Fitting a minibinder to a rhodanese-like domain

The chemical problem at this site was a mixed surface: flexible, greasy methionines lay among arginines and small polar groups. A binder had to cover the former without burying the latter unpaired. The target was a rhodanese-like domain-containing protein from Eubacteriales, and the binder was a helical design of 68 residues.

Target sequence: MTGYRQTLYATISFQELEQWMDQEVPMKIIDLRDASSYAASHFTGAINLPYEEMDDWLTDLPWGETLVFYCSRGSTSMMVCNRLSTAGYMVVNVAGGYTFYKGRYTERMND

Starting binder: DLDRLIPEYIHQQLDVSDDPRAAFENVRDAYLEQYGLSREDSRTDPEISRDVEILYLLFEDIRAERAQ

Modelled complex:
């Protein structure tokens, strides 16, 4: 990959993601954490695709959509975004991880 | 709360270091510092240890990409 110092994906904050939600930006938000963490609390509208199951869900990811990834503390989403952007997906990494998110876009399963 | 751009820092460390192990250790320390975490946390907390392991995978992917 030429130009590897210029990543092929953007990194945003959760505050910026809130702005995208307010503006109804078309996107698919993906929570890479395990199912129990997702069930307890996750970003509004996020679907759960646990990193440990990536081999199972990778081929089902839609082309042509903006895919927004977050995890617990940012390491997993950086790695996933690096790999997926190299494969040609349109991906966005949310920095910092959900662990520290205290904003208004929260939900839990069965709420 | 602005996160350091870890992938850019990986490139910077690989640009200036002849020792990939030392380069990763600097990246690991920068990552941990962003969250107020210590090396002790990465040794004793399984979740932090896993985060550091995943960071290592990213480091090696970038390093391999640079070698091509």
């Amino acid at each position: 990959m030429t130009g590897y110092r210029q990543t092929l994906y953007a990194t945003i904050s959760f505050q910026e993601l809130e702005q995208w939600m307010d503006q109804e930006v078309p996107m698919k938000i993906i929570d890479l954490r395990d199912a129990s963490s997702y069930a307890a609390s996750h970003f509004t509208g996020a679907i759960n695709l646990p990193y440990e199951e990536m081999d199972d869900w990778l081929t089902d990811l839609p082309w042509g959509e903006t895919l927004v990834f977050y995890c617990s503390r940012g390491s997993t989403s950086m790695m996933v975004c690096n790999r997926l952007s190299t494969a040609g997906y349109m991906v966005v990494n949310v920095a910092g991880g959900y662990t520290f998110y205290k904003g208004r876009y929260t939900e839990r399963m069965n709420d | 709360d602005l996160d350091r751009l870890i992938p850019e820092y990986i490139h910077q460390q690989l640009d200036v270091s002849d020792d990939p192990r030392a380069a990763f250790e600097n990246v690991r320390d920068a990552y941990l510092e962003q969250y107020g975490l210590s090396r002790e946390d990465s040794r004793t907390d399984p979740e932090i240890s896993r985060d550091v392991e995943i960071l290592y995978l990213l480091f090696e992917d970038i390093r391999a990409e640079r070698a091509q």

Every structure, gain, loss and neutral effect here was a computational estimate, not a measurement. All replacements were in the binder, and each variant was built on and compared with the current lead, initially the starting design.

1. Ile48 to Ala with Gln68 to Asp gave a large predicted loss. Ile48 had packed against target Arg73, which alanine no longer reached, and binder Asp51 also stopped packing there. Position 68 had only brushed the target, so lost cover for the arginine seemed the likelier cause.

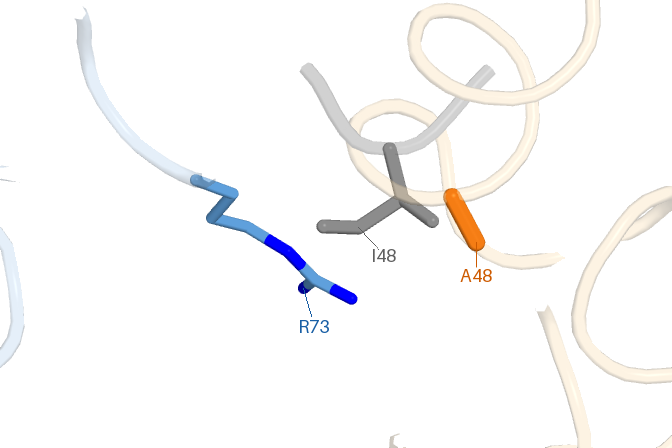
Ile48 to Ala beside target Arg73, with the old side chain gray, the new one orange and target residues blue, as in all the close-ups. These views use one predicted model apiece and draw its polar contacts as dashes; the text counts only contacts that most of the models share.

2. Arg50 to Val and Leu57 to Trp produced a large predicted loss. Valine gave up a salt bridge to target Glu52. Tryptophan merely grazed target Tyr51, while binder Ile54 lost its packing on that ring, so the added bulk apparently offered nothing in return.

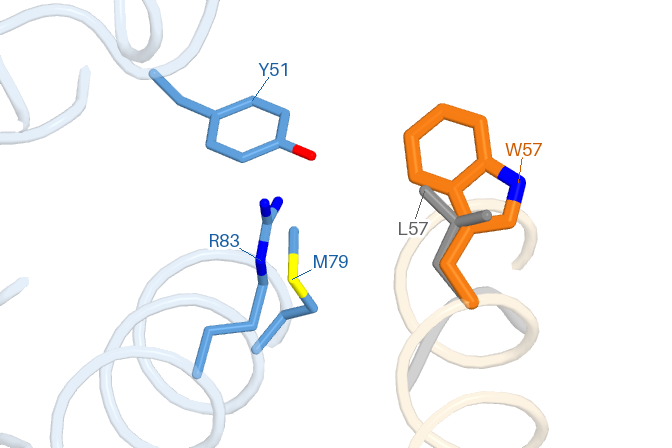
Leu57 to Trp with target Tyr51, Met79 and Arg83.

3. Asp15 to Glu with Ile62 to Leu left the prediction essentially unchanged. Position 15 lost its salt bridge to target Arg5, but binder Glu65 formed one instead, perhaps compensating. Either side chain at 62 only skimmed target Asn82. The variant was not kept.

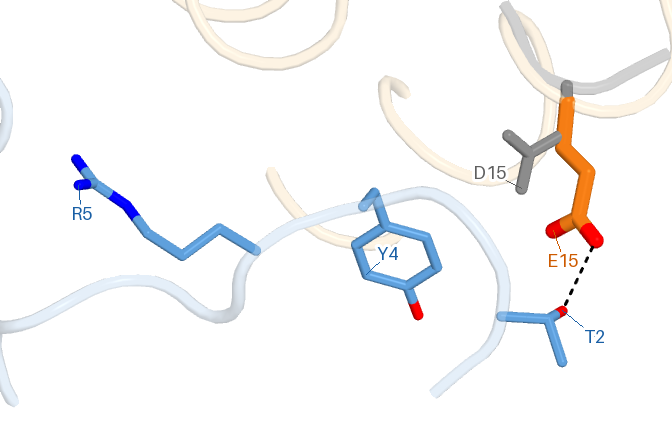
Asp15 to Glu near target Thr2, Tyr4 and Arg5.

4. Ser49 to Ala and Glu65 to Gln brought a predicted gain and became the current lead. Position 49 had no lasting target contact either way, and Gln65 traded a hydrogen bond to target Asn82 for glancing contact with Asn82 and Thr86. The contacts did not explain the gain, though alanine's preference for helices may have helped.

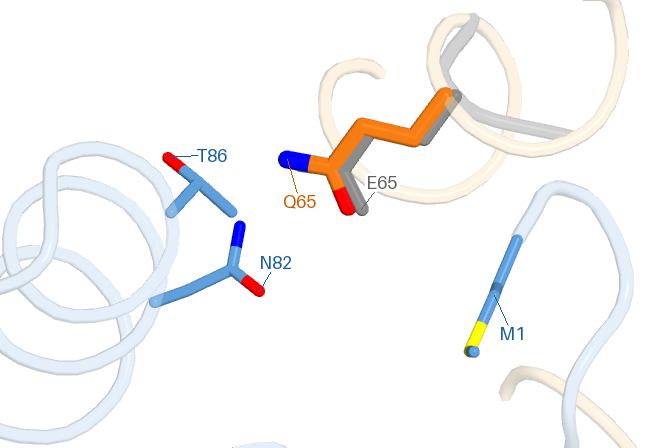
Glu65 to Gln near target Asn82 and Thr86.

5. Glu47 to Ser plus Asp51 to Asn led to a large predicted loss. Both carboxylates had formed salt bridges with target Arg73, and Asp51 had also hydrogen-bonded to target Ser75. With both charges gone, the binder could not be placed reliably, suggesting that this arginine needed an acidic partner.

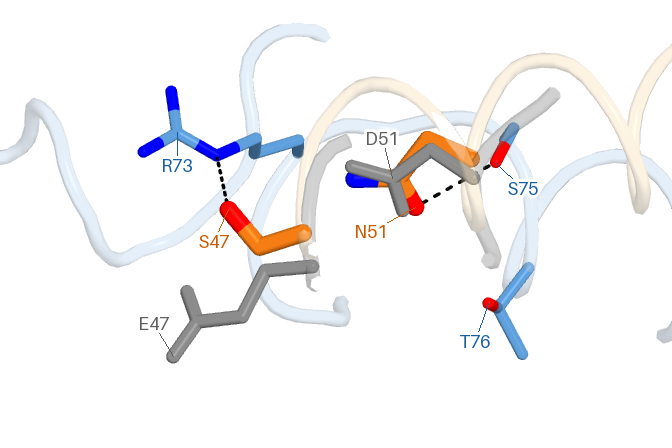
Glu47 to Ser and Asp51 to Asn with target Arg73, Ser75 and Thr76.

6. Ile54 to Val together with Leu58 to Phe yielded a predicted gain, and both were carried forward. Valine kept target Thr76 and Met79 but let go of Tyr51 and Ser75. Phenylalanine covered target Met78, Met79 and Asn82, as leucine had, plausibly better because aromatic faces pack well against methionine. Binder Arg4 also gained a hydrogen bond to the backbone of target Thr11.

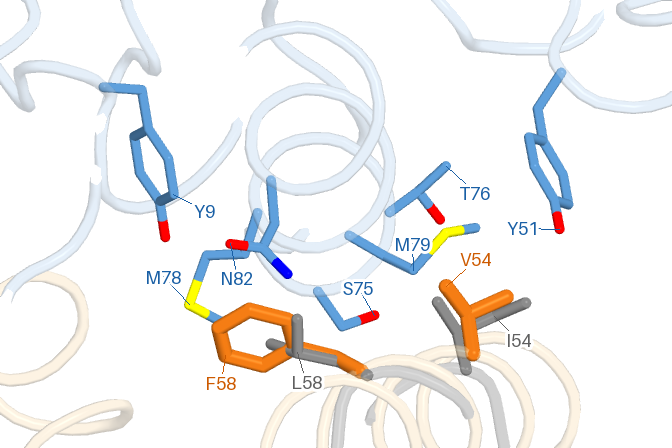
Ile54 to Val and Leu58 to Phe with target Thr76, Met78, Met79 and Asn82.

7. Asp15 to Gln and Arg66 to His resulted in a predicted loss. Histidine removed a positive charge from beside target Arg5, but glutamine gave up the salt bridge to that same arginine. Unlike in variant 3, no other acid stepped in, which may have been the difference.

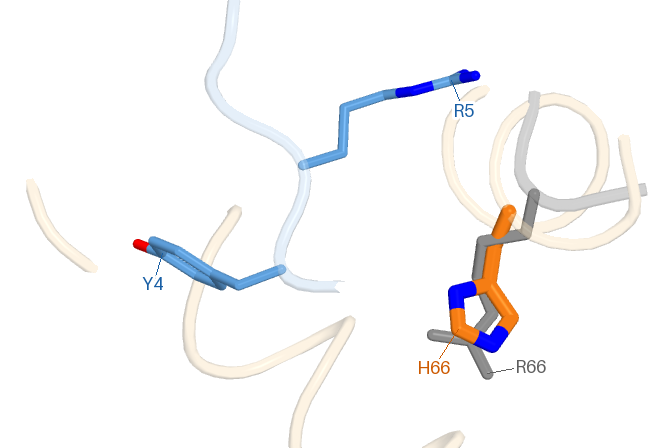
Arg66 to His near target Tyr4 and Arg5.

8. Asp3 to Glu with Leu55 to Met came out as a predicted loss. Glutamate kept the contacts with target Ala95 and the Gly96 backbone, adding Gly74 and Met78. Methionine packed against target Ser75 and Met78, which leucine had only grazed. Binder Asp51 exchanged its backbone hydrogen bond with target Ser75 for a side-chain one, so the extra packing may have disturbed the fit.

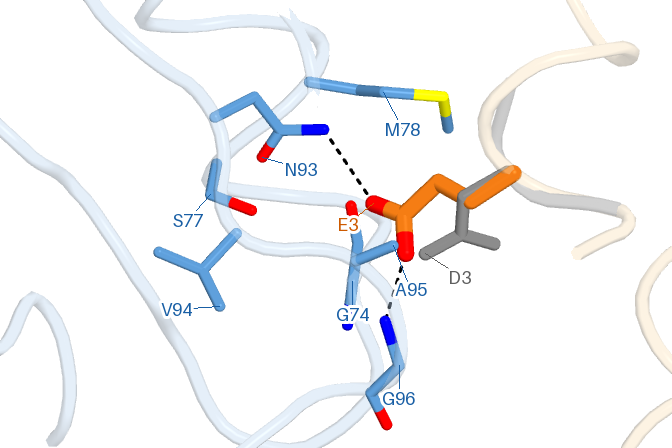
Asp3 to Glu with target Gly74, Met78, Ala95 and Gly96.

9. Asp1 to Gln and Asp3 to Ser made no appreciable predicted difference, and the current lead stayed. Position 1 lost only marginal contacts. Serine still packed on target Ala95 and hydrogen-bonded to the Gly96 backbone, so that job did not seem to require a charge.

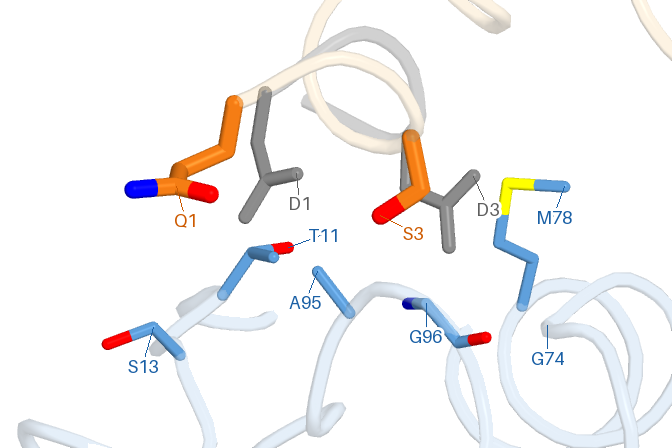
Asp1 to Gln and Asp3 to Ser near target Ser13, Ala95 and Gly96.

10. Arg4 to Leu alongside Leu55 to Met gave a predicted loss. Leucine still packed on target Thr11 but could supply neither the hydrogen bond to its backbone nor the salt bridge to target Glu16. Met55 came with the same rearrangement around target Ser75 as in variant 8, leaving both replacements suspect.

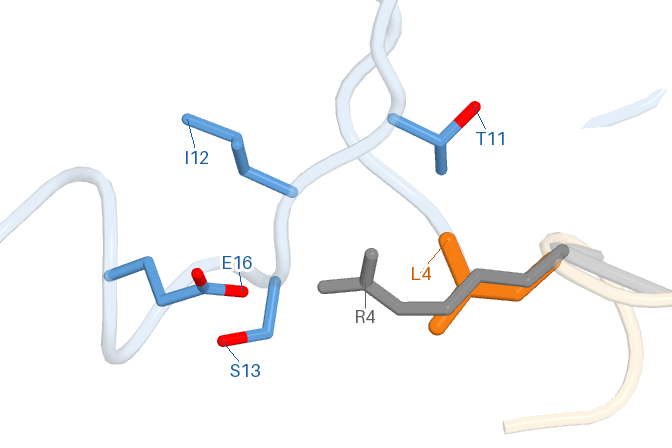
Arg4 to Leu with target Thr11, Ile12 and Glu16.

11. Tyr31 to Thr and Phe58 to Asn caused a large predicted loss. Tyr31 had hydrogen-bonded to the backbone of target Arg73 and packed on Ser75, while Phe58 had covered the target's methionines. No dependable binding arrangement emerged, probably because short polar side chains could not fill in for the rings.

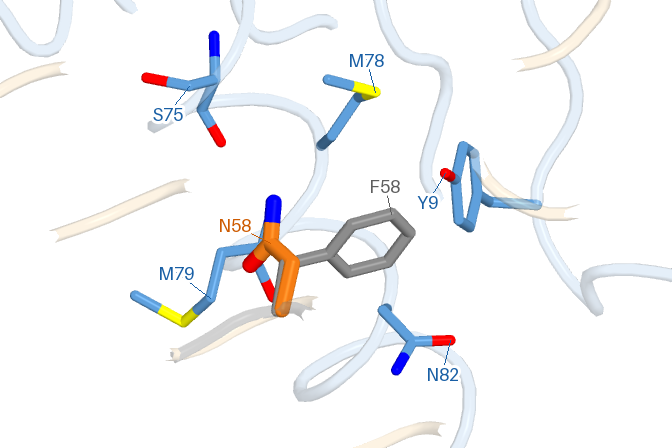
Phe58 to Asn, overlaid on the earlier design's pose, with target Met78, Met79 and Asn82.

12. With Tyr35 to Phe and Leu57 to Lys came a predicted gain, making this the current lead. Phenylalanine lost the hydrogen bonds to the backbone of target Arg73 and Gly96 but still packed on both and on Phe100. Lysine hydrogen-bonded to target Tyr51, which leucine had only brushed. The hydroxyl looked dispensable, although the credit could not be divided.

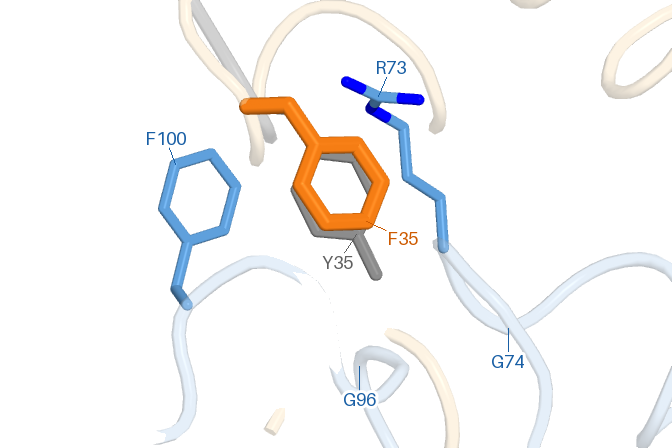
Tyr35 to Phe with target Arg73, Gly96 and Phe100.

13. Phe35 to Trp with Asp51 to Ile registered a large predicted loss. Tryptophan kept the same packing partners, but isoleucine could not form a salt bridge with target Arg73. Binder Glu47 and Ile48 lost their hold on that arginine too. The missing charge, crowding by the larger ring, or both could have been responsible.

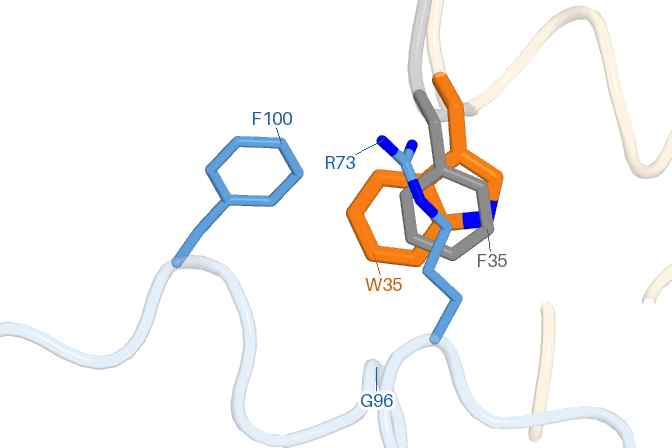
Phe35 to Trp with target Arg73, Gly96 and Phe100.

14. For Lys57 to Arg and Asp61 to Arg, the result was a predicted loss. Arg57 dropped the hydrogen bond to target Tyr51. Arg61 added packing and hydrogen-bonded to target Asn82 and Thr86, but turned a salt bridge with target Arg83 into a meeting of like charges. The new contacts apparently did not cover those costs.

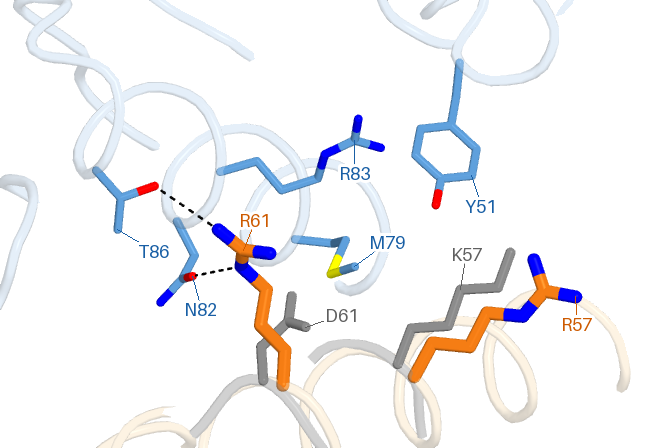
Lys57 to Arg and Asp61 to Arg with target Tyr51, Asn82, Arg83 and Thr86.

15. Arg4 to Leu, now with Phe35 to His, showed a predicted loss. Leucine gave up the contacts with target Thr11, Ile12 and Glu16. Histidine hydrogen-bonded to the backbone of target Arg73 but no longer packed on Gly96 or Phe100, suggesting that a smaller, polar ring covered this patch poorly.

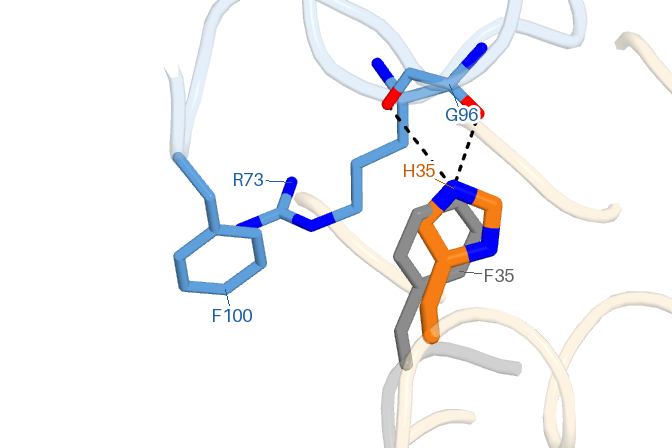
Phe35 to His with target Arg73, Gly96 and Phe100.

16. Gln12 to Tyr plus Asp51 to Gln ended in a predicted loss. Position 12 lost only a faint contact with target Arg5. Gln51 kept the backbone hydrogen bond with target Ser75, but offered target Arg73 a neutral hydrogen bond in place of a salt bridge. That again pointed to the value of the charge.

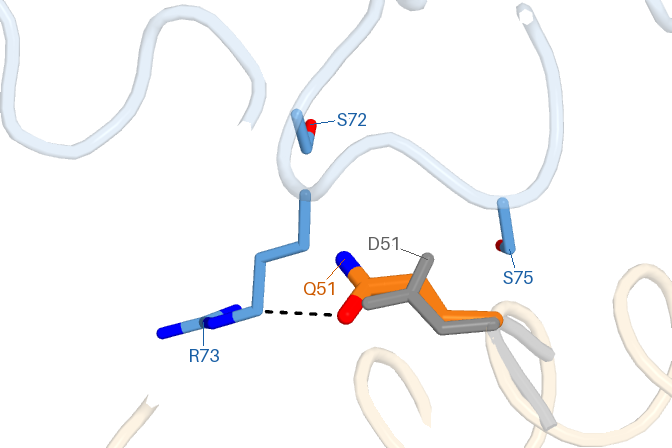
Asp51 to Gln with target Ser72, Arg73 and Ser75.

17. Phe58 to Trp and Ile62 to Tyr gave a large predicted loss. Phe58 had sat on target Met78, Met79 and Asn82, with Ile62 just reaching Asn82. The variant's position on the target was too uncertain to read contacts from. Two enlarged side chains a helical turn apart may simply not have fitted.

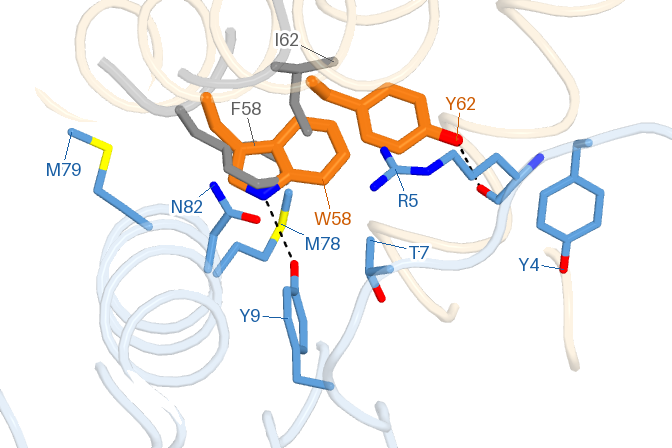
Phe58 to Trp and Ile62 to Tyr with target Met78, Met79 and Asn82.

18. Phe35 to Leu with Leu55 to Gln produced a large predicted loss. Leucine left target Gly96 and Phe100 and scarcely reached Arg73. Glutamine added hydrogen bonds and packing with target Ser75, but these seemingly could not make up for the missing ring.

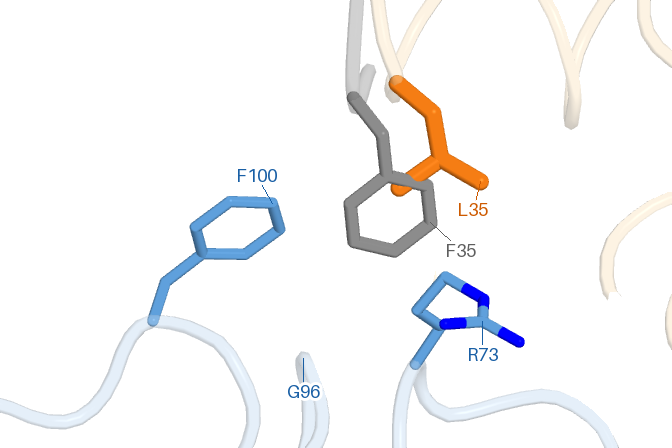
Phe35 to Leu with target Arg73, Gly96 and Phe100.

The best design overall was variant 12, a large predicted gain over the start, with a confidently modelled interface. It carried Phe35, Ala49, Val54, Lys57, Phe58 and Gln65.

Final binder: DLDRLIPEYIHQQLDVSDDPRAAFENVRDAYLEQFGLSREDSRTDPEIARDVEVLYKFFEDIRAQRAQ

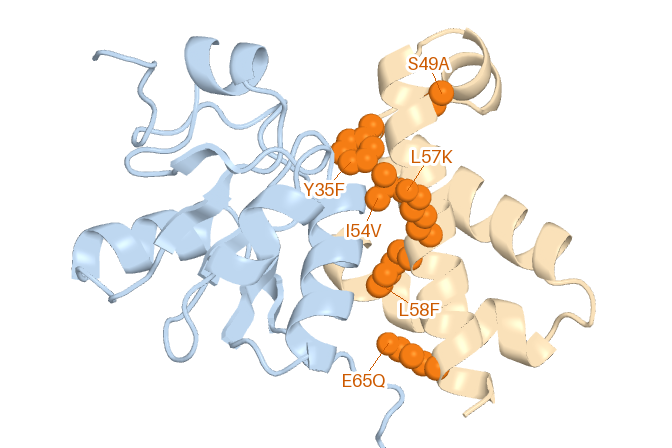
The final complex, with the target pale blue, the binder pale orange and side chains that differ from the start as orange spheres.

Since replacements always came in pairs, the preferences at single positions remained inferences. The predictions favored surrounding target Arg73 with acids at binder positions 47 and 51 and with packing from Tyr31, Phe35 and Ile48. They favored phenylalanine at 35, against target Gly96 and Phe100, and at 58, over target Met78 and Met79, with a compact valine at 54.

Around that core, they favored matched polar partners: binder Arg4 for target Thr11 and Glu16, Lys57 for target Tyr51, and acids at 15 and 61 for target Arg5 and Arg83. Aspartate or serine served at 3, against the target Gly96 backbone. They argued against neutralizing Asp51, shrinking Ile48, facing target Arg83 with another arginine, lengthening Leu55, or exchanging either phenylalanine for something bulkier or much smaller.